A leucine lies exposed on a strand, flanked by a glutamate and an aspartate: a greasy spot between negative charges. It belongs to our target, a lipoyl domain-containing protein from Pseudomonadota.

Here is the target: MSAVSLNVDAWKDIDPATEALVDKWLVAEGAAVRAGQVLANVVLVKSNMDVVAPASGRLERILVKPGETFGKGKPIAELKESA

And here is our starting design, a helical minibinder of 94 residues: SEELLREEEERDYRYYIRLIIKFLRRNGLSEEEIAKAVVYAAGEFGEPVSEEEAREIVEAVRGEELSEEERREFREFLRDERARRIFVGAQRLL

Folding the sequences together gives this model.
Amino acid sequence: MSAVSLNVDAWKDIDPATEALVDKWLVAEGAAVRAGQVLANVVLVKSNMDVVAPASGRLERILVKPGETFGKGKPIAELKESA
Amino acid sequence: SEELLREEEERDYRYYIRLIIKFLRRNGLSEEEIAKAVVYAAGEFGEPVSEEEAREIVEAVRGEELSEEERREFREFLRDERARRIFVGAQRLL
């Protein structure tokens, strides 16, 4: 199981306590995904960013839903890697 | 009962504009960026304002912070997809 998260470098020059917003999930729970595939759109301050799959596998569980916020370093989903 | 809370659910768009201002200011946006976000958001609510009117609105809430209740209401506001499009759209234009 691998964590899906927004790269912490996104908080460069931003108050580290600032939370990001999940705008959209582009894939459903249980969907097969490939490494580098865009899984979600998020917003941190005025920056729109993509969160991508760290590996190929299945998007096992969404932890942060659209409209919810998450802090620096927090996973927003769990990925079950394929062999 | 659940009906006792309905009056708080029917807030004017101006209330949500104030919440947007407080949130963006806390996140470090400049006063001009916030004013432009207000112009966009007000237009999307169907109640367009000028940049000058937006600056006045933004100034009127200077120094105000989001209360715990306001944070909860803002989170509920953003769970609605249309509301989220407005908020995200306002920031995209900056």

All structures and binding effects here are computed, and none has been checked by experiment.

That leucine is target Leu21, and the binder meets it with Leu78, Arg84 and Phe87. Nearby, binder Val88 rests against target Asp23 and Val43, while binder Glu33, Arg79 and Arg84 form salt bridges to target Lys46, Glu68 and Asp23, respectively. Each candidate is built from, and compared with, the best design so far, the incumbent.

We begin with p.Arg85Ser, and the predicted effect is neutral. Neither side chain makes a lasting target contact from this spot on helix 5, so there seems little to lose. We keep the arginine.

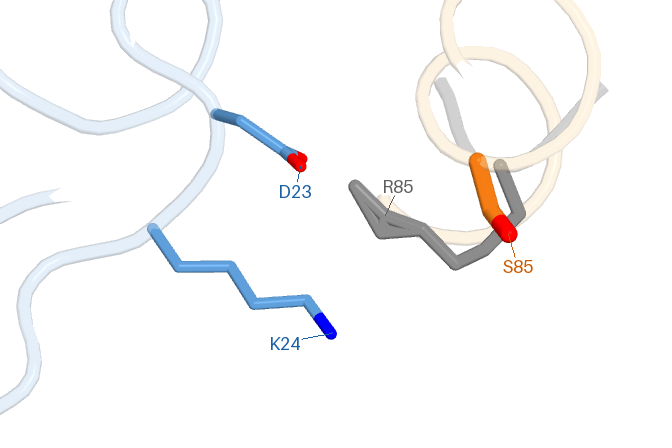
Here is p.Arg85Ser near target Asp23 and Lys24, with the old side chain gray, the new one orange and target residues blue. Dashes in these pictures mark polar contacts in a single prediction; only those that persist from model to model count as bonds in the text.

For p.Leu78Glu, the predicted effect is strongly negative. The binder's leucine lies against target Leu21, and with glutamate the binder cannot be placed reliably. A charged group is probably a poor partner for that hydrocarbon surface.

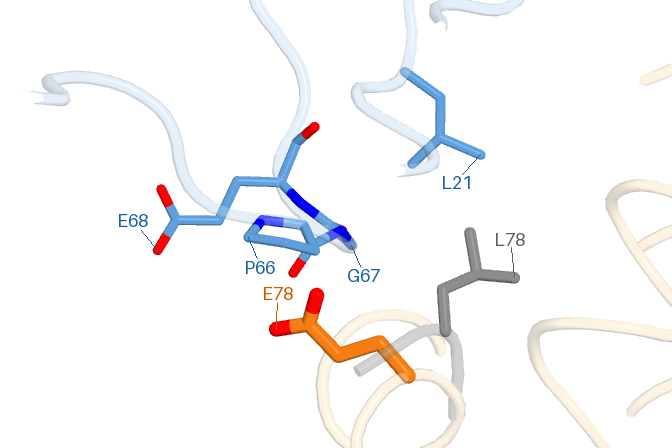
The p.Leu78Glu candidate is overlaid on the earlier pose, beside target Leu21, Pro66, Gly67 and Glu68.

Now take p.Phe87Glu: its predicted effect is also strongly negative. The ring covers target Leu21 from helix 5, and the replacement leaves no trustworthy binding arrangement. Again, the likely cost is trading nonpolar packing for charge near an already acidic strand.

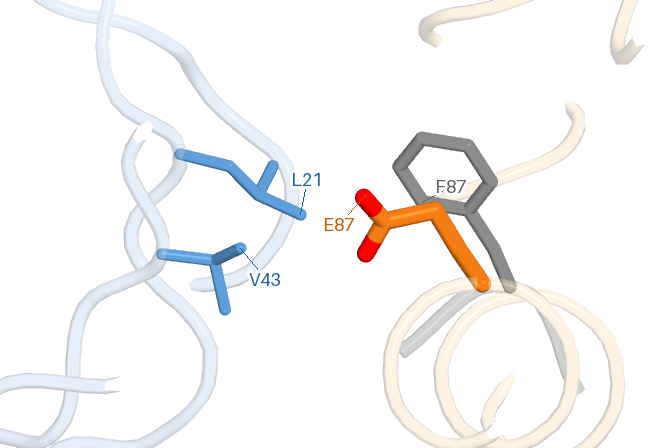
The p.Phe87Glu candidate is superimposed on the earlier pose, with target Leu21 and Val43.

Combining p.Glu33Asp with p.Arg85Lys has a negative predicted effect. Binder Glu33 pairs with target Lys46, and the shorter aspartate may struggle to reach. But the candidate's placement is uncertain, and we cannot separate the two replacements.

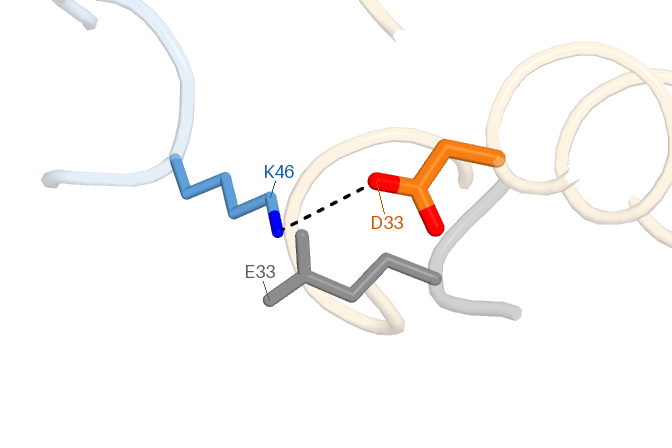
We see p.Glu33Asp beside target Lys46.

With p.Arg26Lys and p.Arg79Ser, the predicted effect is positive. Position 26 holds no steady contact either way, while position 79 gives up its bridge to target Glu68 and just grazes Pro66 and Gly67. Meanwhile helix 1 engages: binder Phe23 meets target Thr69, and binder Asn27 leans on target Thr18 and hydrogen-bonds to the Glu19 backbone. Binder Arg84 and Val88 lose their packing against target Leu21 and Asp23, respectively. Perhaps the binder settles into a better overall fit. Both replacements carry forward.

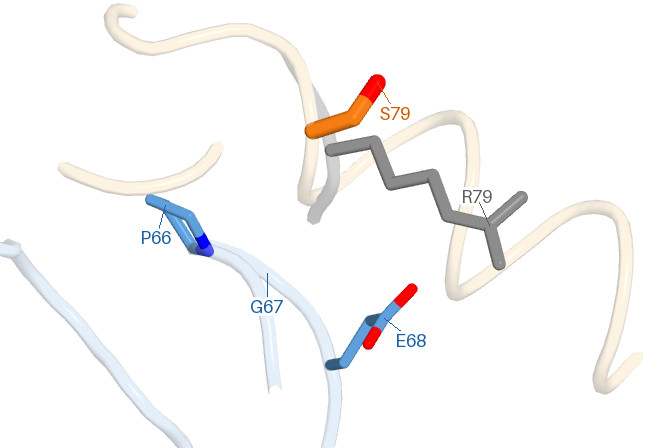
This is p.Arg79Ser with target Pro66, Gly67 and Glu68.

Next come p.Glu31Asp, p.Glu64Gln and p.Leu93Ser, whose joint predicted effect is positive. None of these positions engages the target steadily, before or after, so contacts do not explain the gain. All three join the incumbent.

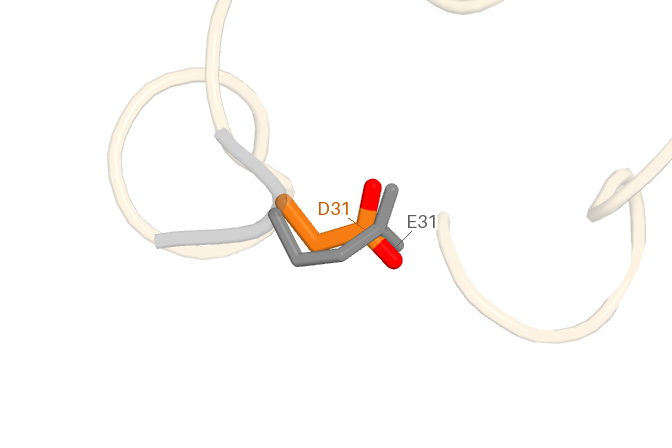
Here p.Glu31Asp appears with no target residue close enough to draw.

What about p.Arg92Met? The predicted effect is strongly positive. Arginine touches and hydrogen-bonds to target Asn48; methionine instead lies against Lys46 and Ser47, and binder Arg84 regains target Leu21. A flexible, uncharged side chain plausibly suits the hydrocarbon stem of that lysine without bringing another positive charge near its tip. This candidate becomes the incumbent.

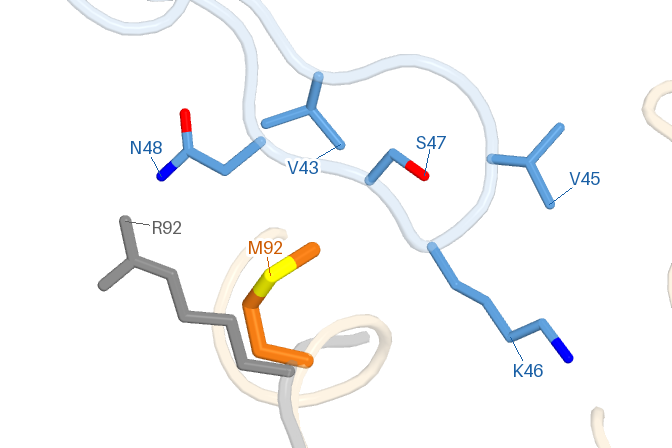
Target Val43, Val45, Lys46, Ser47 and Asn48 accompany p.Arg92Met.

The replacement p.Phe23Trp gives a negative predicted effect. Phenylalanine sits against target Glu19 and Thr69, whereas tryptophan retains only Thr69 here. The larger ring may fit this surface less well, and phenylalanine stays.

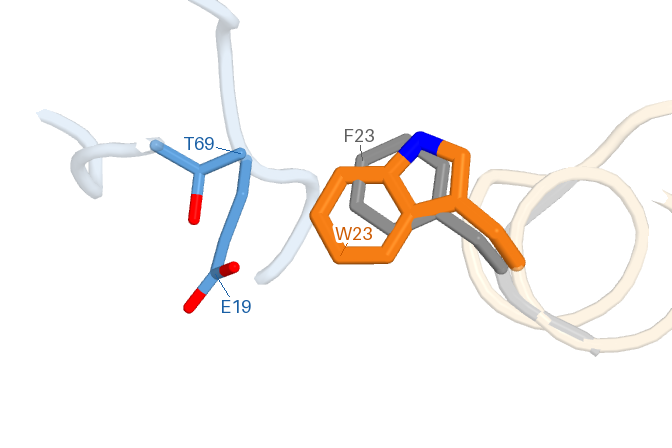
We view p.Phe23Trp against target Glu19 and Thr69.

When p.Glu47Asp comes with p.Met92Arg, the predicted effect is strongly negative. Binder position 47 stays out of the interface. The restored arginine loses methionine's packing on target Lys46 and Ser47 and merely brushes Asn48, although binder Leu78 picks up target Leu21. Undoing the earlier gain at position 92 is the likely cause.

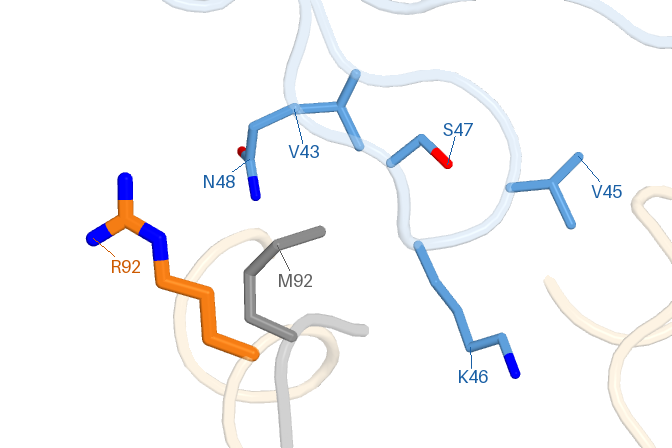
Here is p.Met92Arg near target Val43 and Val45 through Asn48.

For p.Glu44His plus p.Ala60Glu, the predicted effect is negligible. Neither position has a stable target contact in either form. Binder Arg84 slips off target Leu21, apparently at little cost, and the incumbent stands.

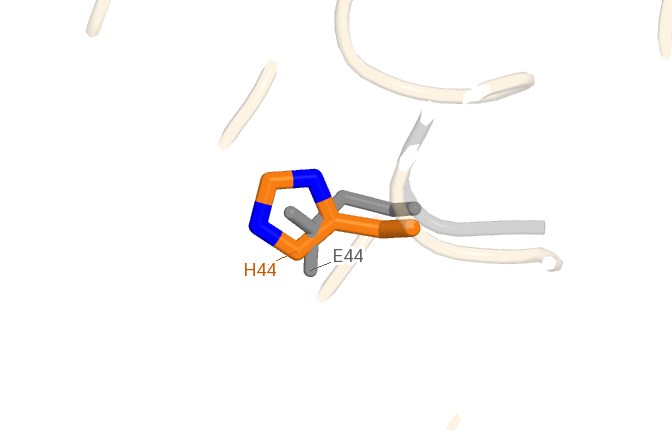
This shows p.Glu44His, with no target residue in drawing range.

Pair p.Phe23Trp with p.Val49Ala, and the predicted effect is negative. Binder position 49, in a loop, engages nothing on the target. This time tryptophan keeps both target Glu19 and Thr69, so losing Glu19 cannot explain both tryptophan results. Ring shape may matter, and here the loop replacement could contribute too.

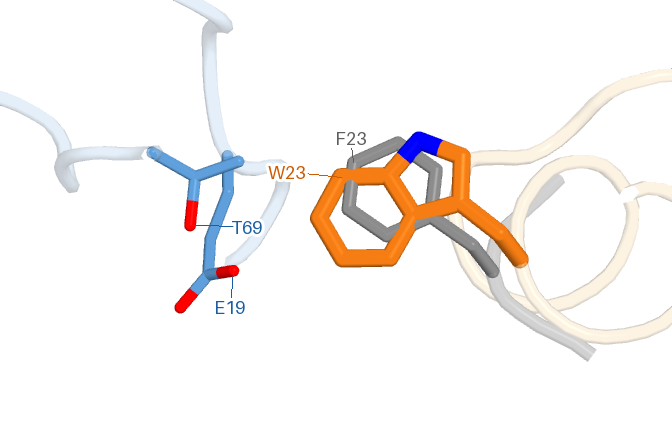
Target Glu19 and Thr69 are drawn beside p.Phe23Trp.

The next candidate carries p.Phe23Tyr, p.Arg75Asn and p.Leu78Val, with a strongly negative predicted effect. Tyrosine keeps target Thr69 but loses Glu19. Position 75 exchanges packing on target Glu68 for a hydrogen bond to the Gly67 backbone, and valine, like the leucine it replaces, touches Gly67. Shorter side chains on helix 4 may thin the interface, but we cannot single out one replacement.

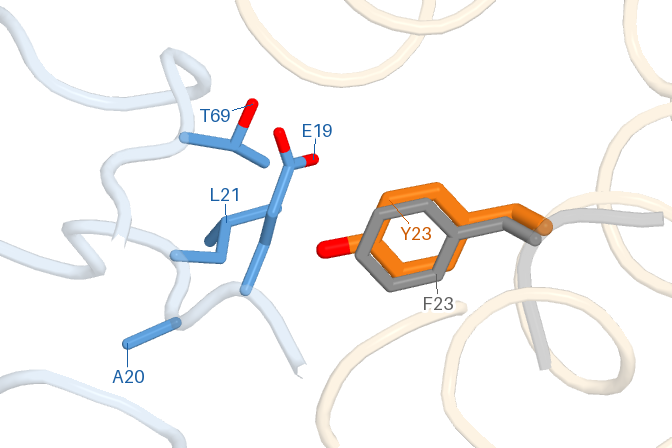
We see p.Phe23Tyr with target Glu19, Ala20, Leu21 and Thr69.

On its own, p.Glu47Asp has a neutral predicted effect. Neither acid holds on to the target, and the incumbent is unchanged. This supports the idea that p.Met92Arg causes the loss when the two come together.

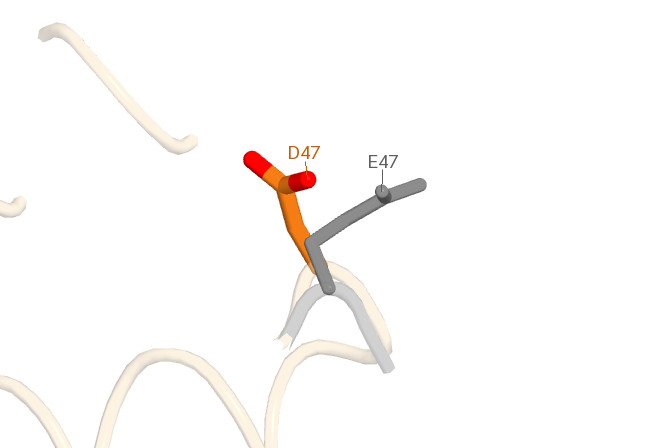
Here is p.Glu47Asp, too far from the target for any of its residues to be drawn.

Consider p.Phe23Met, p.Lys26Asp and p.Gln91Phe together: the predicted effect is strongly negative. In the incumbent, Phe23 rests on target Glu19 and Thr69, Lys26 skims target Ala17 and Glu19, and Gln91 lightly touches target Val43, Val45 and Lys46. The candidate has no dependable docking arrangement. Losing the ring at position 23, placing an acid near Glu19 or adding bulk at position 91 could each contribute.

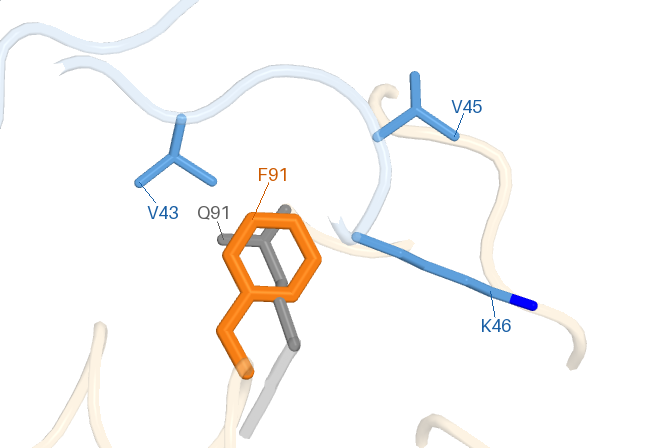
Target Val43, Val45 and Lys46 appear with p.Gln91Phe.

With p.Glu9Arg, the predicted effect is essentially nil. This helix 1 position makes no persistent target contact with either charge, which may explain its tolerance. We retain glutamate.

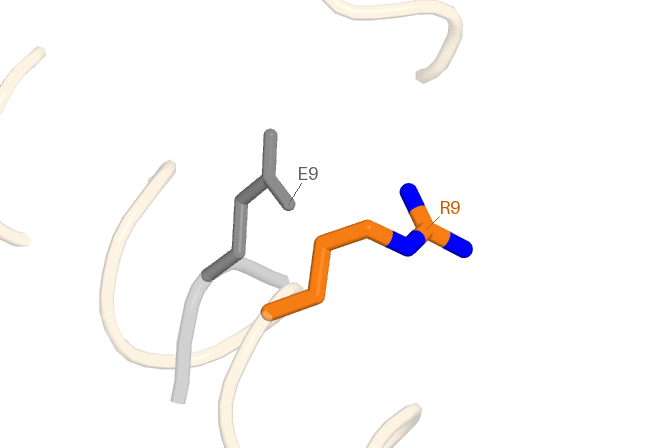
This view of p.Glu9Arg has no target residue near enough to include.

Taken together, p.Leu5Pro and p.Met92Arg have a negative predicted effect. Arginine recovers its hydrogen bond and packing with target Asn48, but methionine's contacts are gone, and binder Arg84 leaves target Leu21. Position 5 is outside the interface, though proline could disturb its helix. The result fits a preference for methionine at position 92.

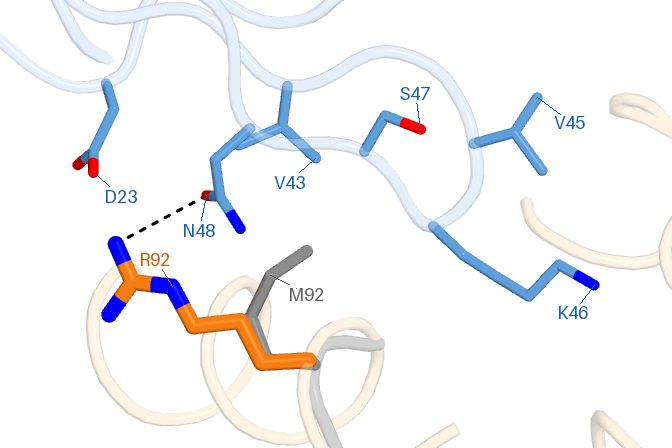
Here p.Met92Arg is shown with target Asp23, Val43 and Val45 through Asn48.

For p.Leu29Asn, p.Arg85His and p.Leu94Ile, the predicted effect is strongly negative. Position 29 loses a faint contact with target Val45, while position 94 stays against Lys46. In this incumbent, unlike the starting design, Arg85 forms a salt bridge to target Asp23, despite the nearby positive Lys24, and histidine loses it. Binder Arg71 also loses its bridge to target Glu19, although binder Asn27 gains a backbone hydrogen bond to target Thr18. The broken charge pairs are plausible causes, but the replacements are not tested separately.

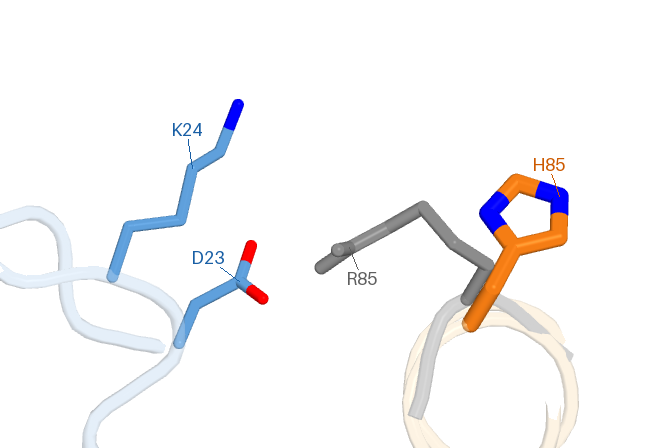
We see p.Arg85His next to target Asp23 and Lys24.

The best design therefore carries p.Arg26Lys, p.Glu31Asp, p.Glu64Gln, p.Arg79Ser, p.Arg92Met and p.Leu93Ser. Relative to the start, the predicted effect is strongly positive, and the interface is modeled with confidence.

Here is its sequence: SEELLREEEERDYRYYIRLIIKFLRKNGLSDEEIAKAVVYAAGEFGEPVSEEEAREIVEAVRGQELSEEERREFREFLSDERARRIFVGAQMSL

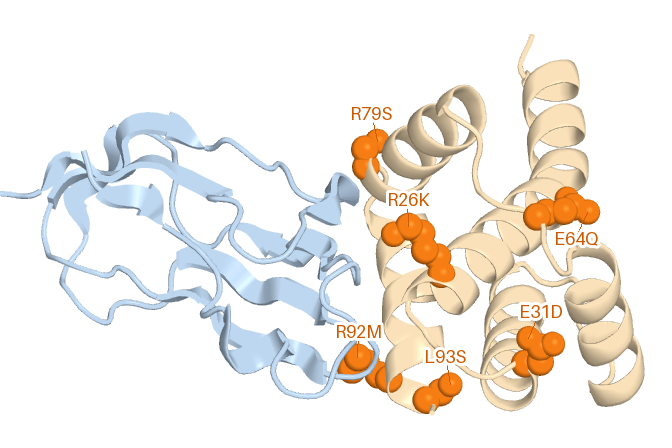
The whole final complex shows the target in pale blue and the binder in pale orange, with side chains that differ from the start as orange spheres.

So what does this target want? The predictions favor nonpolar cover for target Leu21 and Val43, supplied by binder Phe87 and Val88, with binder Leu78 against target Gly67. They favor complementary charges around that patch: binder Arg84 and Arg85 for target Asp23, binder Arg71 for target Glu19, and binder Glu33 for target Lys46. On helix 1, the preferred design places Phe23 against target Glu19 and Thr69, with Asn27 hydrogen-bonding to the target backbone. Beside target Lys46, the predictions favor uncharged packing from binder Leu94 and especially Met92, the clearest single gain.

They disfavor glutamate at binder positions 78 and 87, tryptophan at 23, and arginine at 92, even when that arginine offers a hydrogen bond.